Biochemist: The target is a co-chaperone DjlA N-terminal domain-containing protein.

Its sequence: MPSLIKKLFGKSDASAQKDGLTQPQREAIVDLLSYCMYADNFVFLAENRFITDTVAKFDWDPKIPFDQFSVRSIANARNATESQVYRDQFLASIRDRLDTAAVKGQALELCHELFLADGARSEEEDAMLQNLRKLLE

The starting nanobody, numbered sequentially like the target: EVQLVESGGGVVQPGGSLRLSCAASGFTFSRYSMYWYRQAAGIERELIASIYKDGGTSYVDSVKGRFTISRDNSENTMYLQMNSLRAEDTGLYYCATSLIEGSNLESVWGQGTLVTVSS

The predicted pose of the binder on its target:
Amino acid sequence: MPSLIKKLFGKSDASAQKDGLTQPQREAIVDLLSYCMYADNFVFLAENRFITDTVAKFDWDPKIPFDQFSVRSIANARNATESQVYRDQFLASIRDRLDTAAVKGQALELCHELFLADGARSEEEDAMLQNLRKLLE
Amino acid sequence: EVQLVESGGGVVQPGGSLRLSCAASGFTFSRYSMYWYRQAAGIERELIASIYKDGGTSYVDSVKGRFTISRDNSENTMYLQMNSLRAEDTGLYYCATSLIEGSNLESVWGQGTLVTVSS
Repeated sequence: MPSLIKKLFGKSDASAQKDGLTQPQREAIVDLLSYCMYADNFVFLAENRFITDTVAKFDWDPKIPFDQFSVRSIANARNATESQVYRDQFLASIRDRLDTAAVKGQALELCHELFLADGARSEEEDAMLQNLRKLLE
Repeated sequence: EVQLVESGGGVVQPGGSLRLSCAASGFTFSRYSMYWYRQAAGIERELIASIYKDGGTSYVDSVKGRFTISRDNSENTMYLQMNSLRAEDTGLYYCATSLIEGSNLESVWGQGTLVTVSS
């Protein structure tokens, strides 16, 4: 099956050699996926692979090493599971960086695919997608 | 230096109204979401309203339809219009923002303004 990234980014770009995203948008997508991965209290190998495969298709800014960014993204996602105040503000920051309807839709579809990466989707994951859709409205 | 200063709190009867203000300085106000939190005695701070950089808003269910958050980017000020106040709205009201330095998210808070709704 074609990947969601190829379906969402590669077909609709205004430049044949770019992913159609800004670096803040790429960073926000990674932050959102990290949040989704930690929100169900399980970190599966398939979810980690999905995130790294997703980023491999971005025109990621080489001045911002992804490995270093990813460590901080995971730490922030973990803090968001432990503090309601941190969660509220982390999610609002993500929303602010996903600053077009198109990129908001792309981010939600990637979250949906992340939850499907290990096969079954739980009621908790369905509720989270509903809440994220409402956040990003 | 980054500062948030709340004002507008006071004592009001049930059914009354108050308007809170949050004056911001020391950062580019228009680039960040702003929040109102409230804290009743013995309870953790609760997010009650958000206003995002694009002007979108979000509210907790208990205040929807009664409270209105707004911002004026030209005056670096956020507001909370509180109508139809109830006793359970009593508490300290804080404005807040989150600043991002590199990949670190840092919460910034005002000192709070007290709202008392009493019959």

Structural biologist: Every structure and binding effect here is computed, not measured.

Biochemist: If we make S103->Q in the binder's CDR3, do we lose affinity?

Structural biologist: No, we gain a lot of predicted affinity, and this variant becomes the incumbent. Serine hydrogen-bonds to the target's R72. Glutamine gives up that bond but still lies against R72, and now rests on the target's F69 and hydrogen-bonds to its backbone. The longer polar reach probably helps.

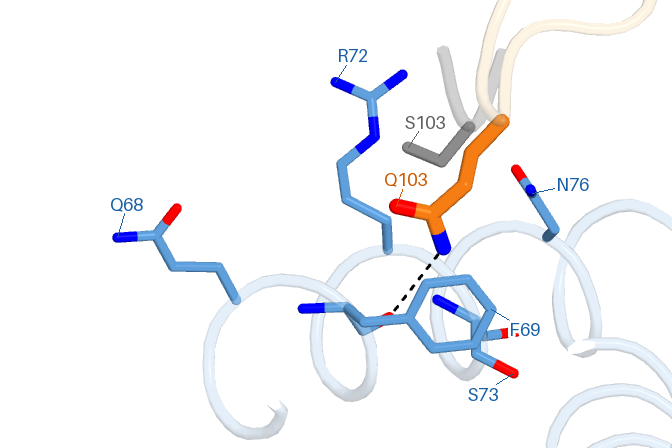
S103->Q, old side chain gray and new orange, with target residues including F69, R72 and N76 in blue. Throughout, dashed lines are the polar contacts of just the one model drawn; a bond that most other predictions lack is treated as absent in the text.

Biochemist: Is the I100->Y variant, also in CDR3, going to bind worse?

Structural biologist: No, it is predicted to bind better, so we keep it. Isoleucine only grazes the target's S93. Tyrosine settles against target residues S93 and R97 and hydrogen-bonds to D31, so a ring with a hydroxyl seems to suit this charged patch.

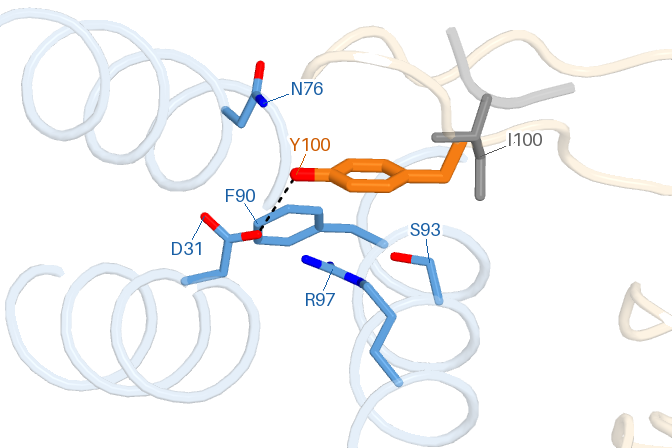
I100->Y with target residues D31, S93 and R97.

Biochemist: What does Y52->N in CDR2 do to the strength of the complex?

Structural biologist: It weakens the modelled complex greatly, so the incumbent stands. Tyrosine lies against the target's A92, R95 and L135, a surface that asparagine is probably too small to cover. The variant cannot be placed reliably, so its contacts are unknown.

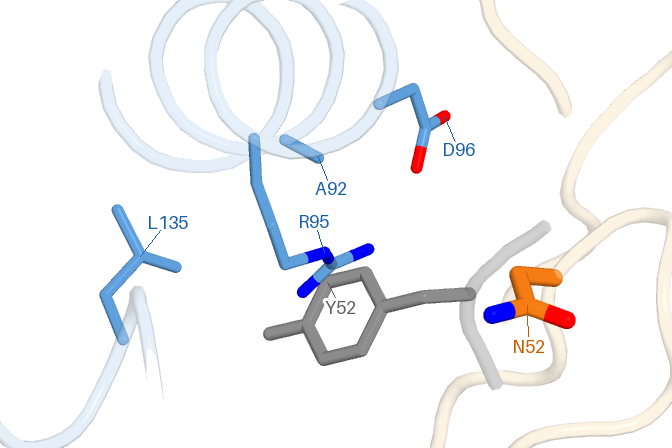
Y52->N with target residues A92, R95 and L135.

Biochemist: If the Y52->E variant were made, would it lose grip?

Structural biologist: Yes, its predicted grip would loosen sharply, again with no dependable pose. Glutamate could in principle pair with the target's R95, but both replacements suggest that the ring's broad packing matters more. Tyrosine stays.

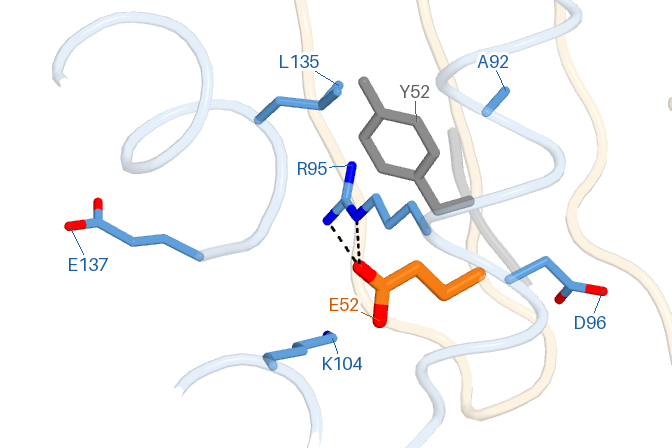
Y52->E with target residues A92, R95 and K104.

Biochemist: With Q103->F, does the binder become less sticky?

Structural biologist: Yes, less sticky in the prediction, so glutamine stays. Phenylalanine still touches the target's F69 and R72 and adds I64 and Q68, but the hydrogen bonds to F69 and R72 go. Extra packing apparently does not repay that loss.

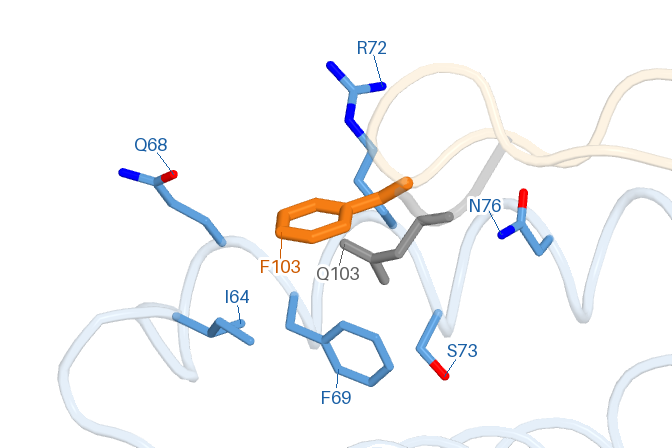
Q103->F with target residues I64, Q68, F69 and R72.

Biochemist: If we make N104->D in CDR3, do we lose affinity?

Structural biologist: Yes, computed affinity falls steeply, and we keep asparagine. Its hydrogen bond to the target's R72 becomes a salt bridge, which sounds favorable. However, the binder's Y37, K53 and Q103 lose hydrogen bonds, so the new pairing may unsettle the wider fit.

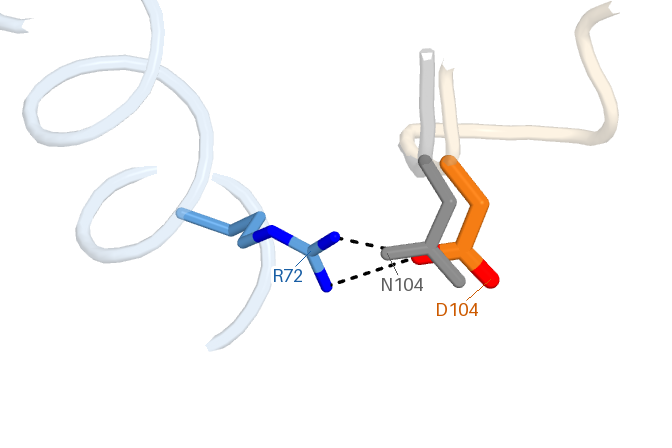
N104->D with target residue R72.

Biochemist: Is the L105->G variant, next along CDR3, going to bind worse?

Structural biologist: Yes, it is expected to bind far worse and is dropped. Leucine nestles among the target's Y86, Q89 and F90, whereas no convincing pose emerges with glycine. Removing the side chain probably uncovers this largely aromatic patch and loosens the loop.

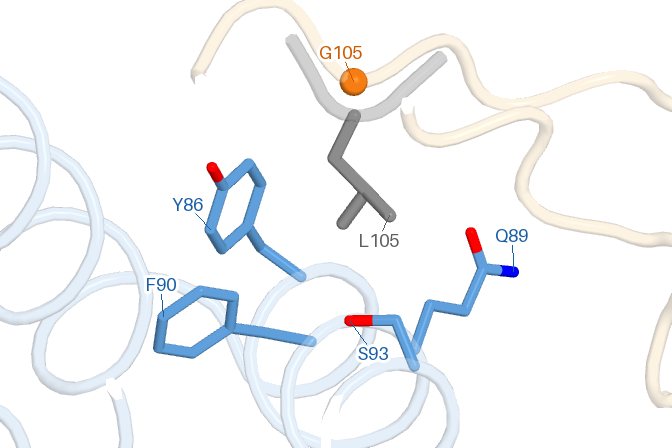
L105->G laid onto the earlier design's pose, with target residues Y86, Q89 and F90.

Biochemist: What does S33->N in CDR1 do to the strength of the complex?

Structural biologist: It weakens the predicted complex badly, so serine stays. Serine hydrogen-bonds to the target's D96 through both backbone and side chain. With asparagine the binder shifts, and this residue merely brushes the target's D88 and Q89. The original spot may only have room for something small.

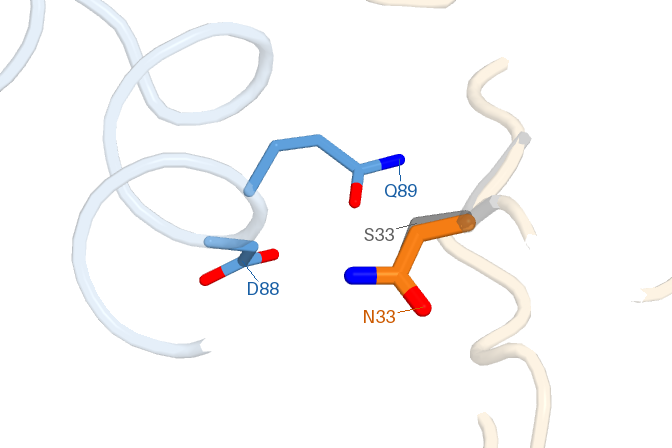
S33->N, with the old binder laid onto the new pose, and target residues D88 and Q89.

Biochemist: If K53->H were made in CDR2, would the binder lose grip?

Structural biologist: Yes, its modelled grip would loosen greatly, so lysine remains. Histidine keeps the same packing and hydrogen bonds with the target's D96, so local contacts don't explain it. Farther away, the binder's Y100 and Q103 lose contacts.

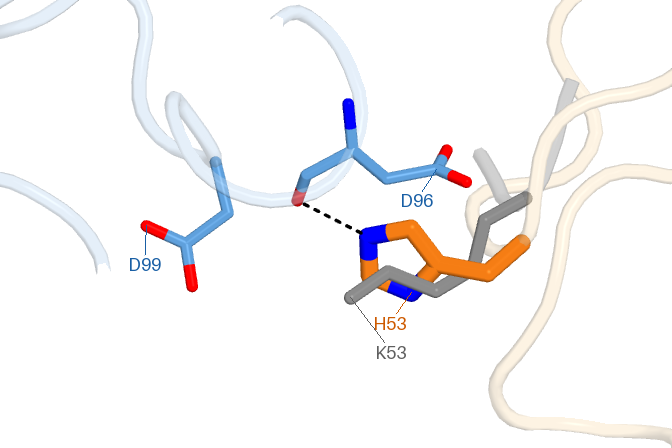
K53->H with target residues D96 and D99.

Biochemist: With T97->Q in CDR3, does the binder become less sticky?

Structural biologist: Yes, it is predicted to be much less sticky, and the incumbent holds. Threonine only skims the target's Q89, and glutamine makes no lasting target contact. The binder's S33, Y35 and Y37 lose contacts, perhaps because the longer side chain disturbs the nanobody's own binding face.

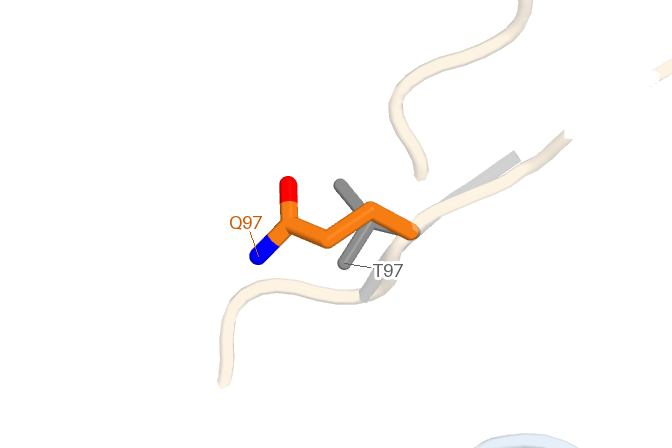
T97->Q, with no target residue close enough to be drawn.

Biochemist: If we make Q103->S and L105->F together, do we lose affinity?

Structural biologist: Yes, predicted affinity drops a long way, and the pair is set aside. Phenylalanine keeps leucine's partners and adds the target's N76 and S93. Serine still contacts the target's F69 and R72, but the hydrogen bonds to F69 and N76 disappear. Since serine also fares much worse than glutamine in the starting design, it is the likelier cause.

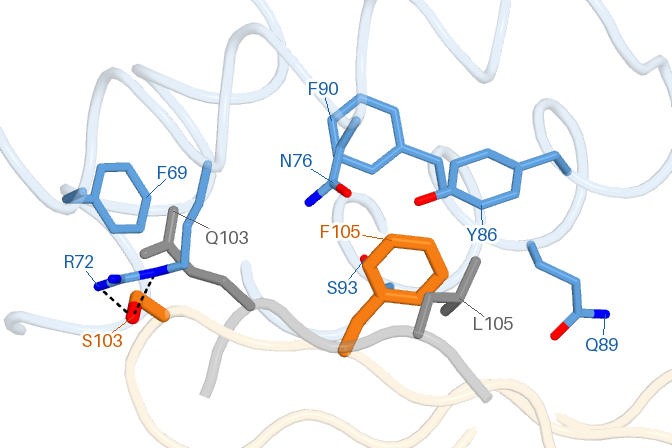
Q103->S and L105->F with target residues F69, R72, Y86 and F90.

Biochemist: Is the Y32->F variant in CDR1 going to bind worse?

Structural biologist: Yes, worse by prediction, so tyrosine is retained. Either ring makes only glancing contact with the target's D96. The binder's Y100 and Q103 lose hydrogen bonds, but the contacts don't show how the missing hydroxyl would cause that.

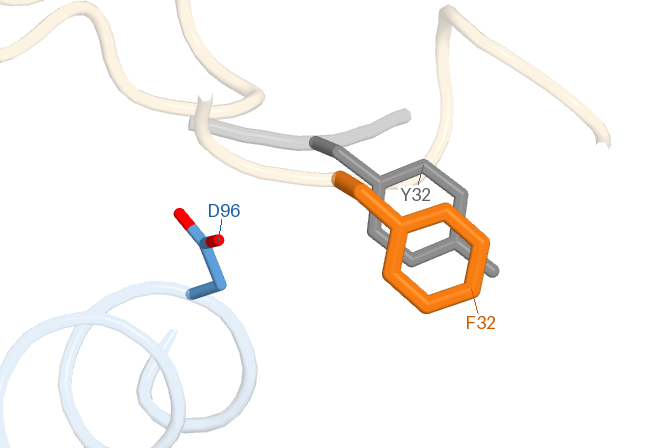
Y32->F with target residue D96.

Biochemist: What does D54->S in CDR2 do to the strength of the complex?

Structural biologist: It severely weakens the computed complex and is not kept. Aspartate forms salt bridges with the target's R95 and K104. Neutral serine cannot, and the variant finds no trustworthy pose, which suggests that the negative charge anchors this loop.

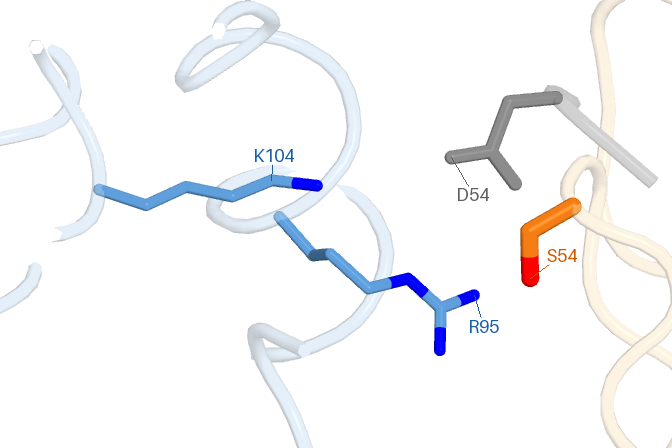
D54->S with target residues R95 and K104.

Biochemist: If S33->Y were combined with S107->Y in CDR3, would the binder lose grip?

Structural biologist: Yes, its expected grip would be far looser, so both serines stay. S33 hydrogen-bonds to the target's D96, and S107 to the target's Q89. With tyrosines, the binder's placement is uncertain. Crowding is plausible, but we cannot tell which mutation is responsible.

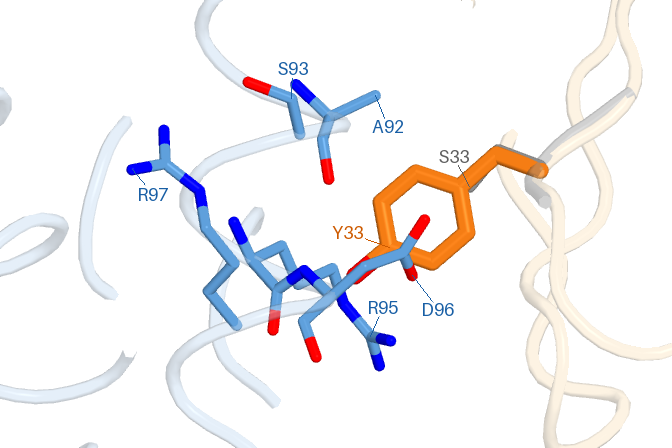
S33->Y laid onto the earlier design's pose, with target residues A92, S93 and D96.

Biochemist: With S98->H in CDR3, does the binder become less sticky?

Structural biologist: Yes, far less sticky as modelled, leaving the incumbent unchanged. Both residues lie against the target's Q89, but with histidine the binder's Y35 and Y37 lose contacts there, and its Y52 leaves the target's A92. The bulkier ring may wedge the surfaces apart.

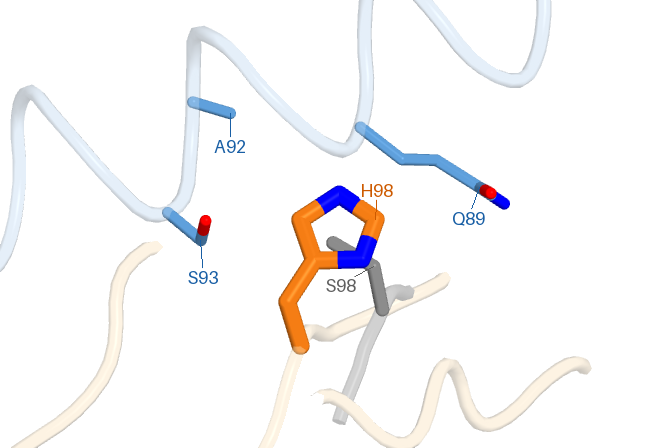
S98->H with target residues Q89, A92 and S93.

Biochemist: If we make D54->E and L105->F together, do we lose affinity?

Structural biologist: No, predicted affinity rises, and both are carried forward. Glutamate preserves the salt bridges to the target's R95 and K104, while phenylalanine covers the target's Y86, Q89 and F90 and extends to N76 and S93. The binder's S98 gains contacts as its Y35 and Y52 lose some. Broader packing with the charge intact may explain the gain, though neither mutation is tested alone.

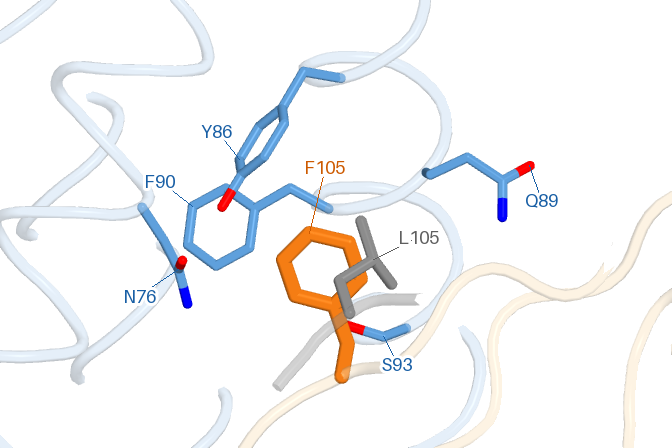
L105->F with target residues N76, Y86, Q89, F90 and S93.

Biochemist: Which design is best overall?

Structural biologist: The one carrying D54->E, I100->Y, S103->Q and L105->F, which is predicted to bind far better than the start, with a confidently modelled interface.

Its sequence: EVQLVESGGGVVQPGGSLRLSCAASGFTFSRYSMYWYRQAAGIERELIASIYKEGGTSYVDSVKGRFTISRDNSENTMYLQMNSLRAEDTGLYYCATSLYEGQNFESVWGQGTLVTVSS

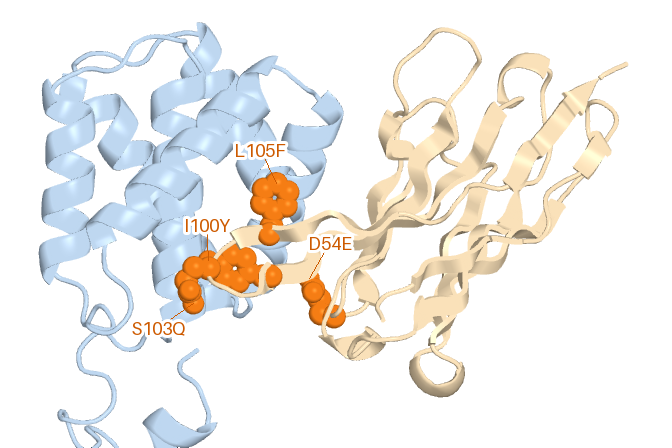
The whole final complex, target pale blue and binder pale orange, with side chains that differ from the start as orange spheres.

Biochemist: So what does this target want from a binder?

Structural biologist: On this mostly helical site, the predictions favor a CDR3 that combines packing with hydrogen bonding. That means a large hydrophobic residue at 105 against the target's Y86 and F90, glutamine at 103 beside its F69 and R72, and tyrosine at 100 against its R97. The exact hydrogen bonds vary: in the final design, Y100 bonds to the target's E27 and R97, and Q103 touches F69 without bonding to it.

In CDR2, they favor tyrosine at 52, lysine at 53 and an acidic residue at 54 facing the target's R95 and K104. In CDR1, they favor tyrosine at 32 and a small serine at 33 bonding to the target's D96.

They disfavor added bulk at binder positions 33, 97 and 98, and stripping away the ring at 52, the charge at 54 or the side chain at 105. They also disfavor phenylalanine at 103 and aspartate at 104, where an attractive new contact comes with lost hydrogen bonds.